The starting design was a 124-residue nanobody directed at the archaeal sulfurtransferase TusB. Every structure and binding effect described here was computed rather than measured, and may be mistaken. Residues are numbered sequentially along each chain, without an antibody numbering scheme.

Target sequence: MPKSAFIILKSPQELDPTHTMKRFADSKDASAILLEDGVYQALVDGPSRKLKESAHEVLVSKEDLEARGFGPSDLKAGSAVEYADIVDCIMERTERTITV

Starting nanobody: QVQLQESGGGLVQAGGSLRLSCAASGRTRRLRTMGWFRQAPGKEREFVAAVRLRSGSTYYADSVKGRFTISRDNAKNTVFLQMNSLKPEDTAVYYCAGRDYLNPPDTEEEYDYWGKGTQVTVSS

Predicted complex (target, then binder):
């Protein structure tokens, strides 16, 4: 399966993105990119565990995380990254991008 | 298919300094994180420092903050660990580690590539 970046913009109350992620990629081929309210997926135990099981890396926008009053130490999954790391994932490390 | 080679270990008196180097070779274009772990005799391997090669972001264990500095030379695929104000407690085998992806930098299970280690001994 092609290496896929999944852009996740919605909170866990709005969406469980792992259903779509599992349909289009094995976890070894999936990168999750959390932007906007999608950063909340990595701040709650249940959703965070599902993301870790569904993707081999989870990238959380540091800017969007901090704008909501959180820091990297609050993450239960993934790591806070700069925008350059997100661009690298999309442009250099994956073959397609899917907004969930 | 990334090989990591540490250098710069040795014996130093307490209060002294050492600079460790880790050179990466092989398929290094995918490499995104490099870091250092250490293991003292009878102890578990522990995180020391890491750098993200694209953004330059650095991370340190609390026990070394202010004393150790990690840096990179991307043109040479090399990272350095400048260790100042060394203490006997810093005595350990230091391992270079690398990863093609971005996950928490202090989680040793996430690293794909490991060097053989270099001994650092800090005498009283």
């Amino acid at each position: 399966m092609p290496k896929s970046a999944f852009i996740i913009l919605k909170s866990p109350q709005e969406l469980d993105p792992t259903h779509t992620m599992k349909r289009f990629a094995d976890s070894k081929d999936a990168s999750a990119i959390l932007l906007e309210d999608g950063v909340y997926q990595a701040l709650v135990d249940g959703p965070s565990r599902k993301l870790k099981e569904s993707a081999h890396e989870v990238l959380v926008s540091k800017e969007d995380l901090e704008a909501r009053g959180f820091g990297p130490s609050d993450l239960k999954a993934g790591s806070a990254v700069e925008y350059a790391d997100i661009v690298d994932c999309i442009m250099e490390r994956t073959e397609r991008t899917i907004t969930v | 298919q990334v090989q990591l080679q540490e250098s710069g270990g040795g014996l130093v008196q307490a209060g002294g300094s050492l600079r460790l180097s880790c050179a990466a070779s092989g398929r290094t274009r995918r490499l995104r994180t490099m870091g250092w772990f250490r293991q003292a005799p009878g102890k578990e391997r522990e995180f020391v420092a890491a750098v993200r090669l694209r953004s330059g972001s650095t991370y340190y264990a609390d026990s070394v903050k202010g004393r150790f500095t990690i840096s990179r030379d991307n043109a040479k695929n090399t990272v350095f660990l400048q260790m100042n104000s060394l203490k006997p407690e810093d005595t350990a085998v230091y391992y270079c580690a690398g990863r093609d992806y971005l996950n928490p930098p202090d989680t040793e299970e996430e690293y794909d590539y490991w060097g053989k280690g270099t001994q650092v001994t800090v005498s009283s």

All three binding loops approached the target. In CDR1, Arg32 formed a salt bridge with target Asp88 and lay against the like-charged Arg93, while Arg30 sat near target Lys3. In CDR2, Arg54 also paired with Asp88, and Arg52 hydrogen-bonded to target Ser79 and the backbone of Ala80. In CDR3, Tyr101 rested on target His56 and Glu57, and Pro104 on Gly78. Between them, Leu102 made a backbone hydrogen bond to target Glu57 and packed against Leu59 and Asp85. Each mutant was built on the baseline, the best design up to that point, and compared with it.

The first mutant carried N103P in CDR3. Owing to this substitution, the complex was predicted to weaken greatly. Asn103 had only grazed target His56, Glu57, Val58 and Ser79, yet with proline no reliable binding arrangement emerged. Proline restricts the backbone and removes its amide hydrogen, which this design may have been unable to accommodate.

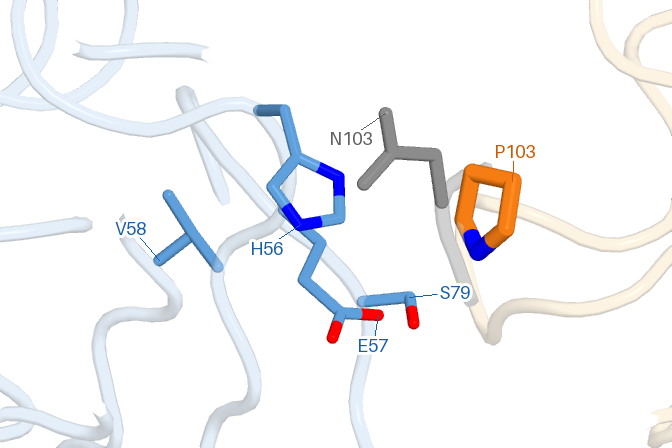
N103P beside target His56, Glu57, Val58 and Ser79, with the old side chain in gray, the new one in orange and target residues in blue. The close-ups each come from a single predicted structure, whose polar contacts are dashed; some don't hold up in repeat predictions, and the text doesn't count them.

R32Y in CDR1 was combined with D100E in CDR3, and the computed consequence was weaker binding. Arg32 had supplied a salt bridge to target Asp88, whereas Asp100 had merely brushed target Arg93. The mutant could not be placed with confidence. Tyrosine cannot form that salt bridge, a plausible cost, but the effects of the two substitutions could not be separated.

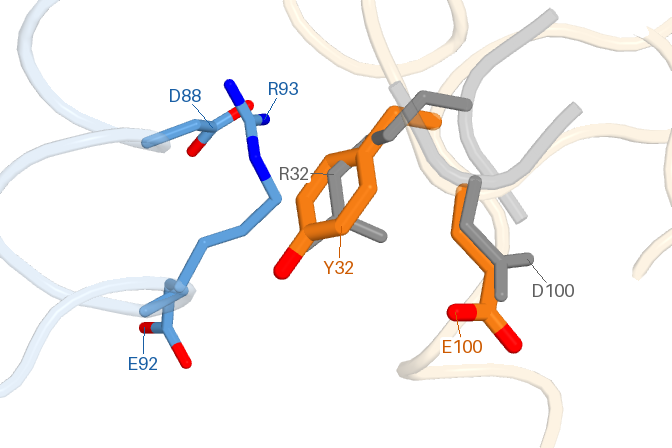
R32Y and D100E with target Asp88, Glu92 and Arg93.

Checked in silico, R99Q in CDR3 looked like an upgrade. Arg99 had made marginal contact with target His56, and the neutral Gln99 made no lasting contact at all. Elsewhere, Leu102 gained packing against target Val81, while Arg52 lost its bond to the Ala80 backbone. The benefit may therefore have been indirect, through a resettling of the loop. R99Q entered the baseline.

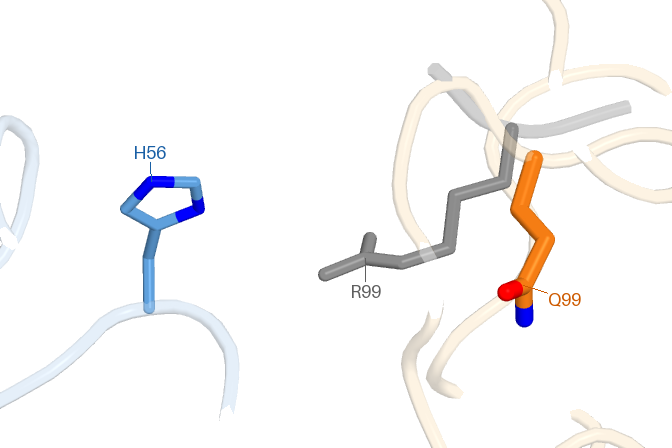
R99Q near target His56.

In the N103G mutant, the binder's modelled hold on the target was weaker. Asn103 had lightly touched target His56, Glu57 and Ser79, and glycine kept only the slight contact with Ser79. Since so little contact was lost, added flexibility next to Leu102 may have been the cost. Asparagine was retained.

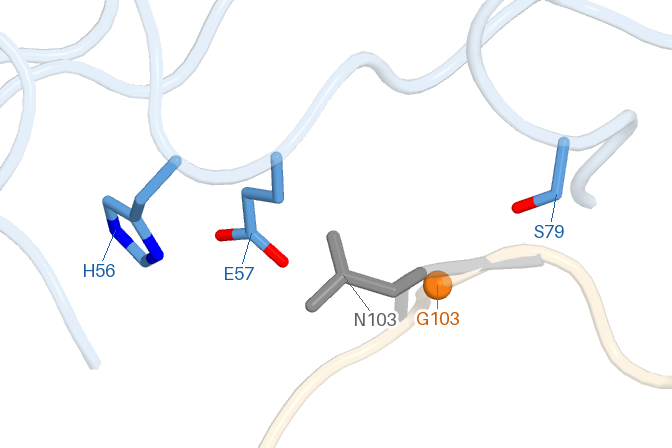
N103G with target His56, Glu57 and Ser79.

With N103R, the complex was predicted to stay about as stable as before. Arginine skimmed target His56 and Ser79 and made no salt bridge with nearby Glu57. Tyr101 gained packing against target Arg93, but Leu102 lost it against Val81, changes that perhaps offset each other. The substitution was not kept.

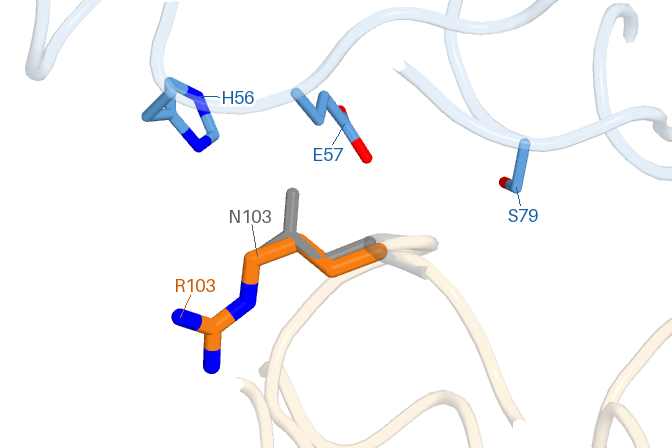
N103R with target His56, Glu57 and Ser79.

The predicted consequence of S57R in CDR2 was much weaker binding. The binder's Ser57 had sat at the fringe of target Glu82, so arginine might have offered a salt bridge, but the mutant had no dependable placement. The long side chain may have lacked room, or added unwelcome charge to a loop already bearing Arg52 and Arg54.

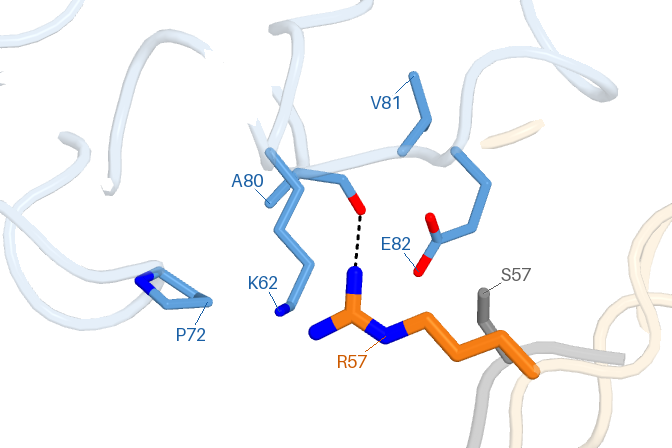
S57R with target Lys62, Pro72, Ala80, Val81 and Glu82.

In the calculations, P105K in CDR3 appeared to be a severe downgrade. Pro105 had scarcely reached target Ser79, and the lysine mutant yielded no trustworthy complex. So faint a contact did not explain the loss; the proline ring may instead have helped to shape CDR3.

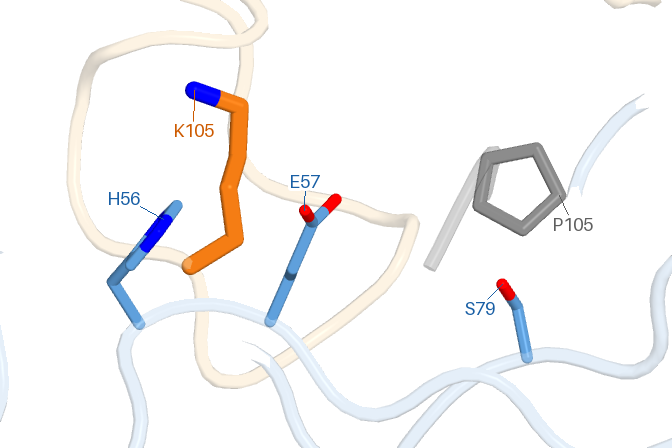
P105K laid onto the earlier design's pose, with target His56, Glu57 and Ser79.

In the mutant combining S55P in CDR2 with Y101K in CDR3, the predicted hold was far weaker. In the baseline, Ser55 hydrogen-bonded to target Asp85, and Tyr101 lay against target His56 and Glu57. The mutant's position on the target was left uncertain. Proline cannot donate a hydrogen bond and lysine lacks a flat aromatic face, so either substitution, or both, could have been responsible.

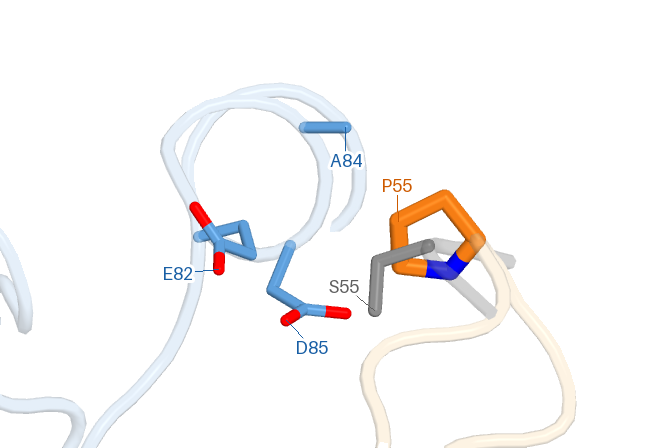
S55P with target Glu82, Ala84 and Asp85.

Owing to L102H, the modelled complex weakened sharply. By this stage, the backbone of Leu102 bonded to target Glu57 and Ser79, while its side chain nestled against Leu59, Val81 and Asp85. With histidine, no convincing arrangement was found. A flat, polar ring was probably a poor replacement for a branched hydrocarbon on this largely nonpolar patch.

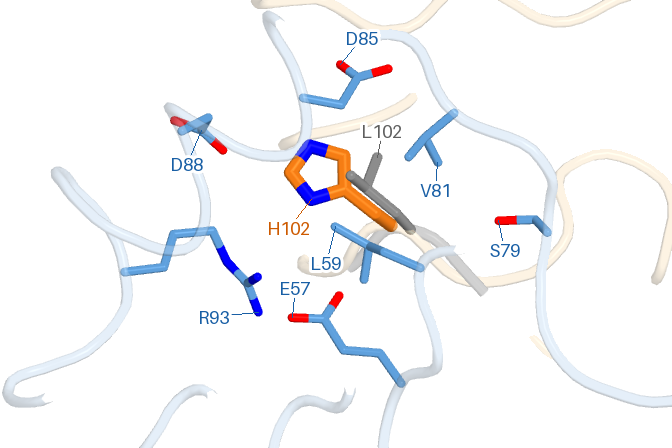
L102H with target Glu57, Leu59, Ser79, Val81, Asp85, Asp88 and Arg93.

The computed consequence of S55A alone was essentially preserved binding. Alanine gave up the serine's hydrogen bond to target Asp85 and packed against Glu82 instead. The hydroxyl thus seemed dispensable when another small side chain took its place. With no clear gain, the baseline kept serine.

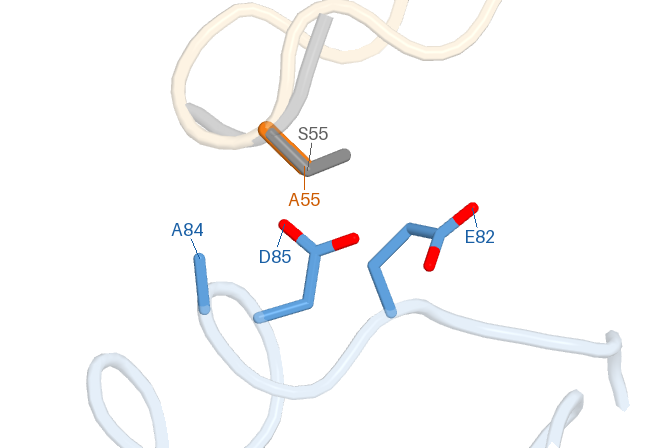
S55A with target Glu82, Ala84 and Asp85.

Tested computationally, S55Y looked like a major downgrade. The serine's bond to target Asp85 gave way to a complex that could not be modelled reliably. Because alanine had managed without that bond, the bulk of the aromatic ring, close to the start of a target helix, was the likelier problem.

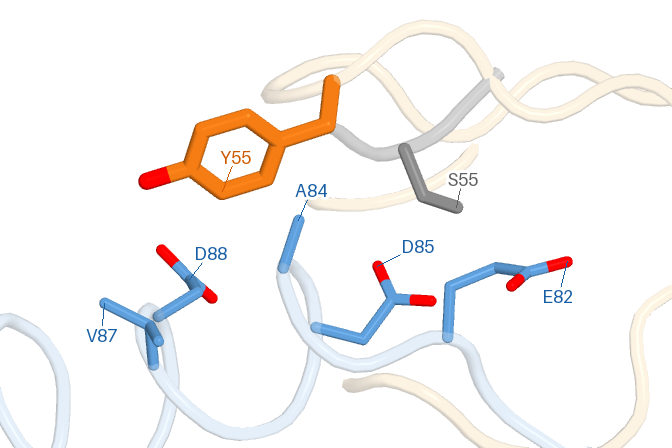
S55Y with target Glu82, Ala84, Asp85, Val87 and Asp88.

In the S55M mutant, the expected hold was also far weaker. Methionine could not reproduce the serine's bond to target Asp85, and again no credible placement resulted. Even a flexible, unbranched side chain was apparently too large here. The baseline still differed from the start only by R99Q.

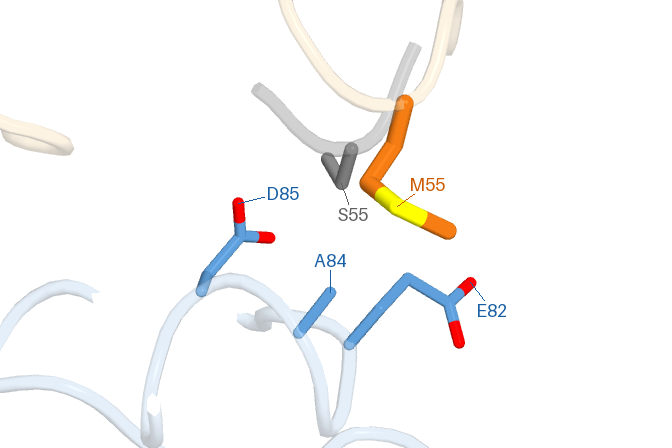
S55M with target Glu82, Ala84 and Asp85.

Owing to S55G in CDR2 together with P104R in CDR3, the complex was predicted to weaken. Gly55 still reached target Asp85, through its backbone. Pro104 had rested on target Gly78, but arginine only brushed Gly78 and Leu75. Packing was also lost between binder Arg54 and target Asp88, Tyr101 and Glu57, and Leu102 and Val81. Both loops may have loosened, although neither substitution could be singled out.

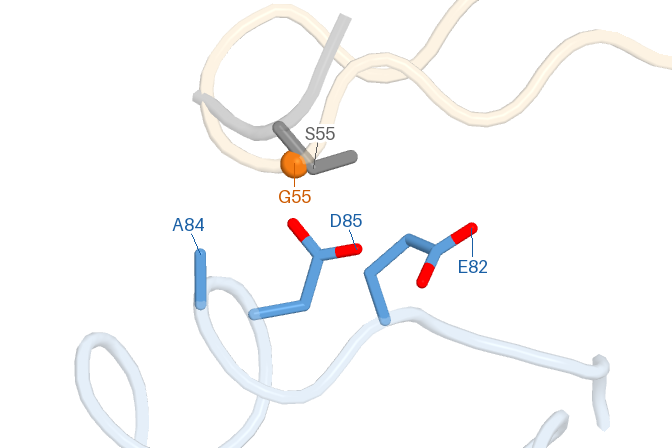
S55G with target Glu82, Ala84 and Asp85.

The predicted consequence of R52Y in CDR2 was stronger binding. Tyrosine hydrogen-bonded to target Ser79, just as arginine had, so the contacts did not explain the gain. A stiffer, neutral side chain may have suited this uncharged stretch of target strand better. R52Y joined R99Q in the baseline.

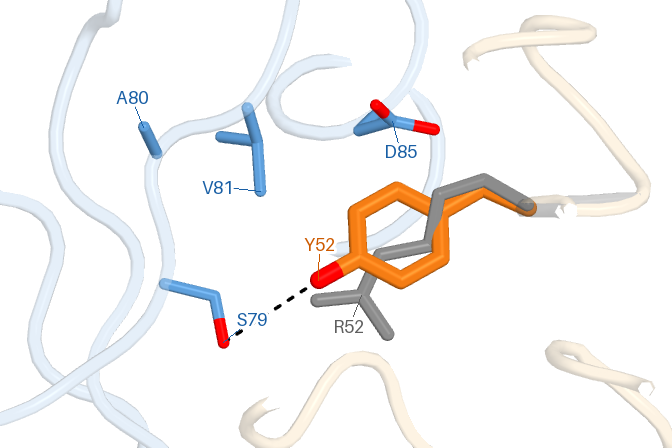
R52Y with target Ser79, Ala80, Val81 and Asp85.

Evaluated in silico, R54I with Y59T, both in CDR2, looked like a large upgrade. Ile54 gave up the arginine's salt bridge with target Asp88 but packed against both Ala84 and Asp88. The binder's Tyr59 had bonded to the backbone of target Ala80, whereas Thr59 had no persistent contact. Meanwhile, Ser55 gained packing against target Glu82 and a backbone hydrogen bond to Asp85. A closer fit of the loop to the helix may have outweighed the lost polar interactions, though the credit belonged to the pair. Both were carried forward.

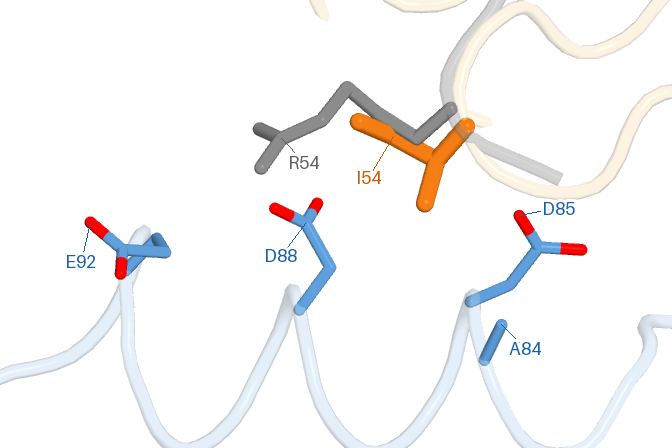
R54I with target Ala84, Asp85, Asp88 and Glu92.

When N103P was made on this baseline, the binder's predicted hold was stronger. Asn103 had loosely touched target His56, Glu57, Val58 and Ser79, while Pro103 made a backbone hydrogen bond to Ser79, necessarily as the acceptor. The same substitution had fared very poorly in the starting design. The intervening substitutions may have seated CDR3 so that proline now fixed a useful conformation. N103P was kept.

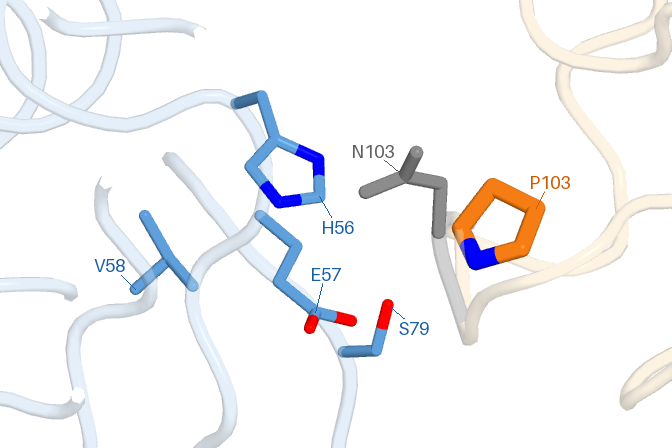
N103P with target His56, Glu57, Val58 and Ser79.

This last mutant, carrying R52Y, R54I, Y59T, R99Q and N103P, was the best overall. It was predicted to bind far better than the start, with a confidently modelled interface.

Final nanobody: QVQLQESGGGLVQAGGSLRLSCAASGRTRRLRTMGWFRQAPGKEREFVAAVYLISGSTTYADSVKGRFTISRDNAKNTVFLQMNSLKPEDTAVYYCAGQDYLPPPDTEEEYDYWGKGTQVTVSS

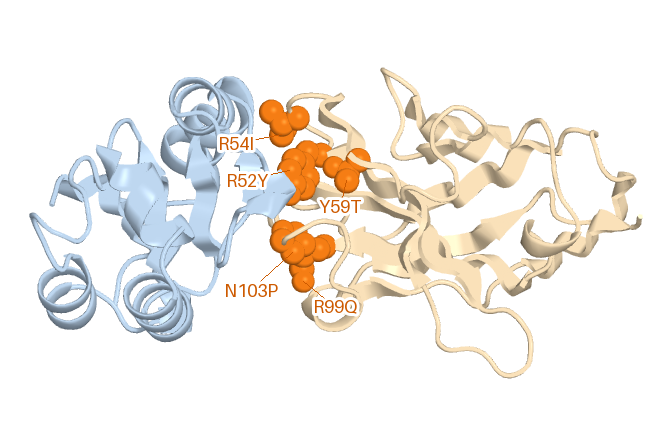
The whole final complex, with the target in pale blue, the binder in pale orange and the side chains that differ from the start as orange spheres.

Taken together, the predictions favored close packing and backbone hydrogen bonds along the target's strands and adjoining helix. In the binder's CDR3, they favored a nonpolar leucine at 102, lying on target Leu59 and Asp85 with its backbone bonded to Glu57 and Ser79. In CDR2, they favored tyrosine at 52 against target Ser79 and Val81, a small residue at 55 beside Glu82 and Asp85, and isoleucine at 54 against Ala84 and Asp88, tested only with Thr59. Neutral glutamine was preferred to arginine at 99, and proline at 103 helped only after the other substitutions were in place. The binder's Arg32, Tyr101 and Pro104 seemed worth keeping, although each was changed only as part of a pair.

The predictions argued against bulk at binder position 55, histidine at 102, glycine at 103 and replacing Pro105 with lysine. Although the target surface carried several acidic residues, no added arginine or lysine improved predicted binding, and arginine at 57 was strongly disfavored.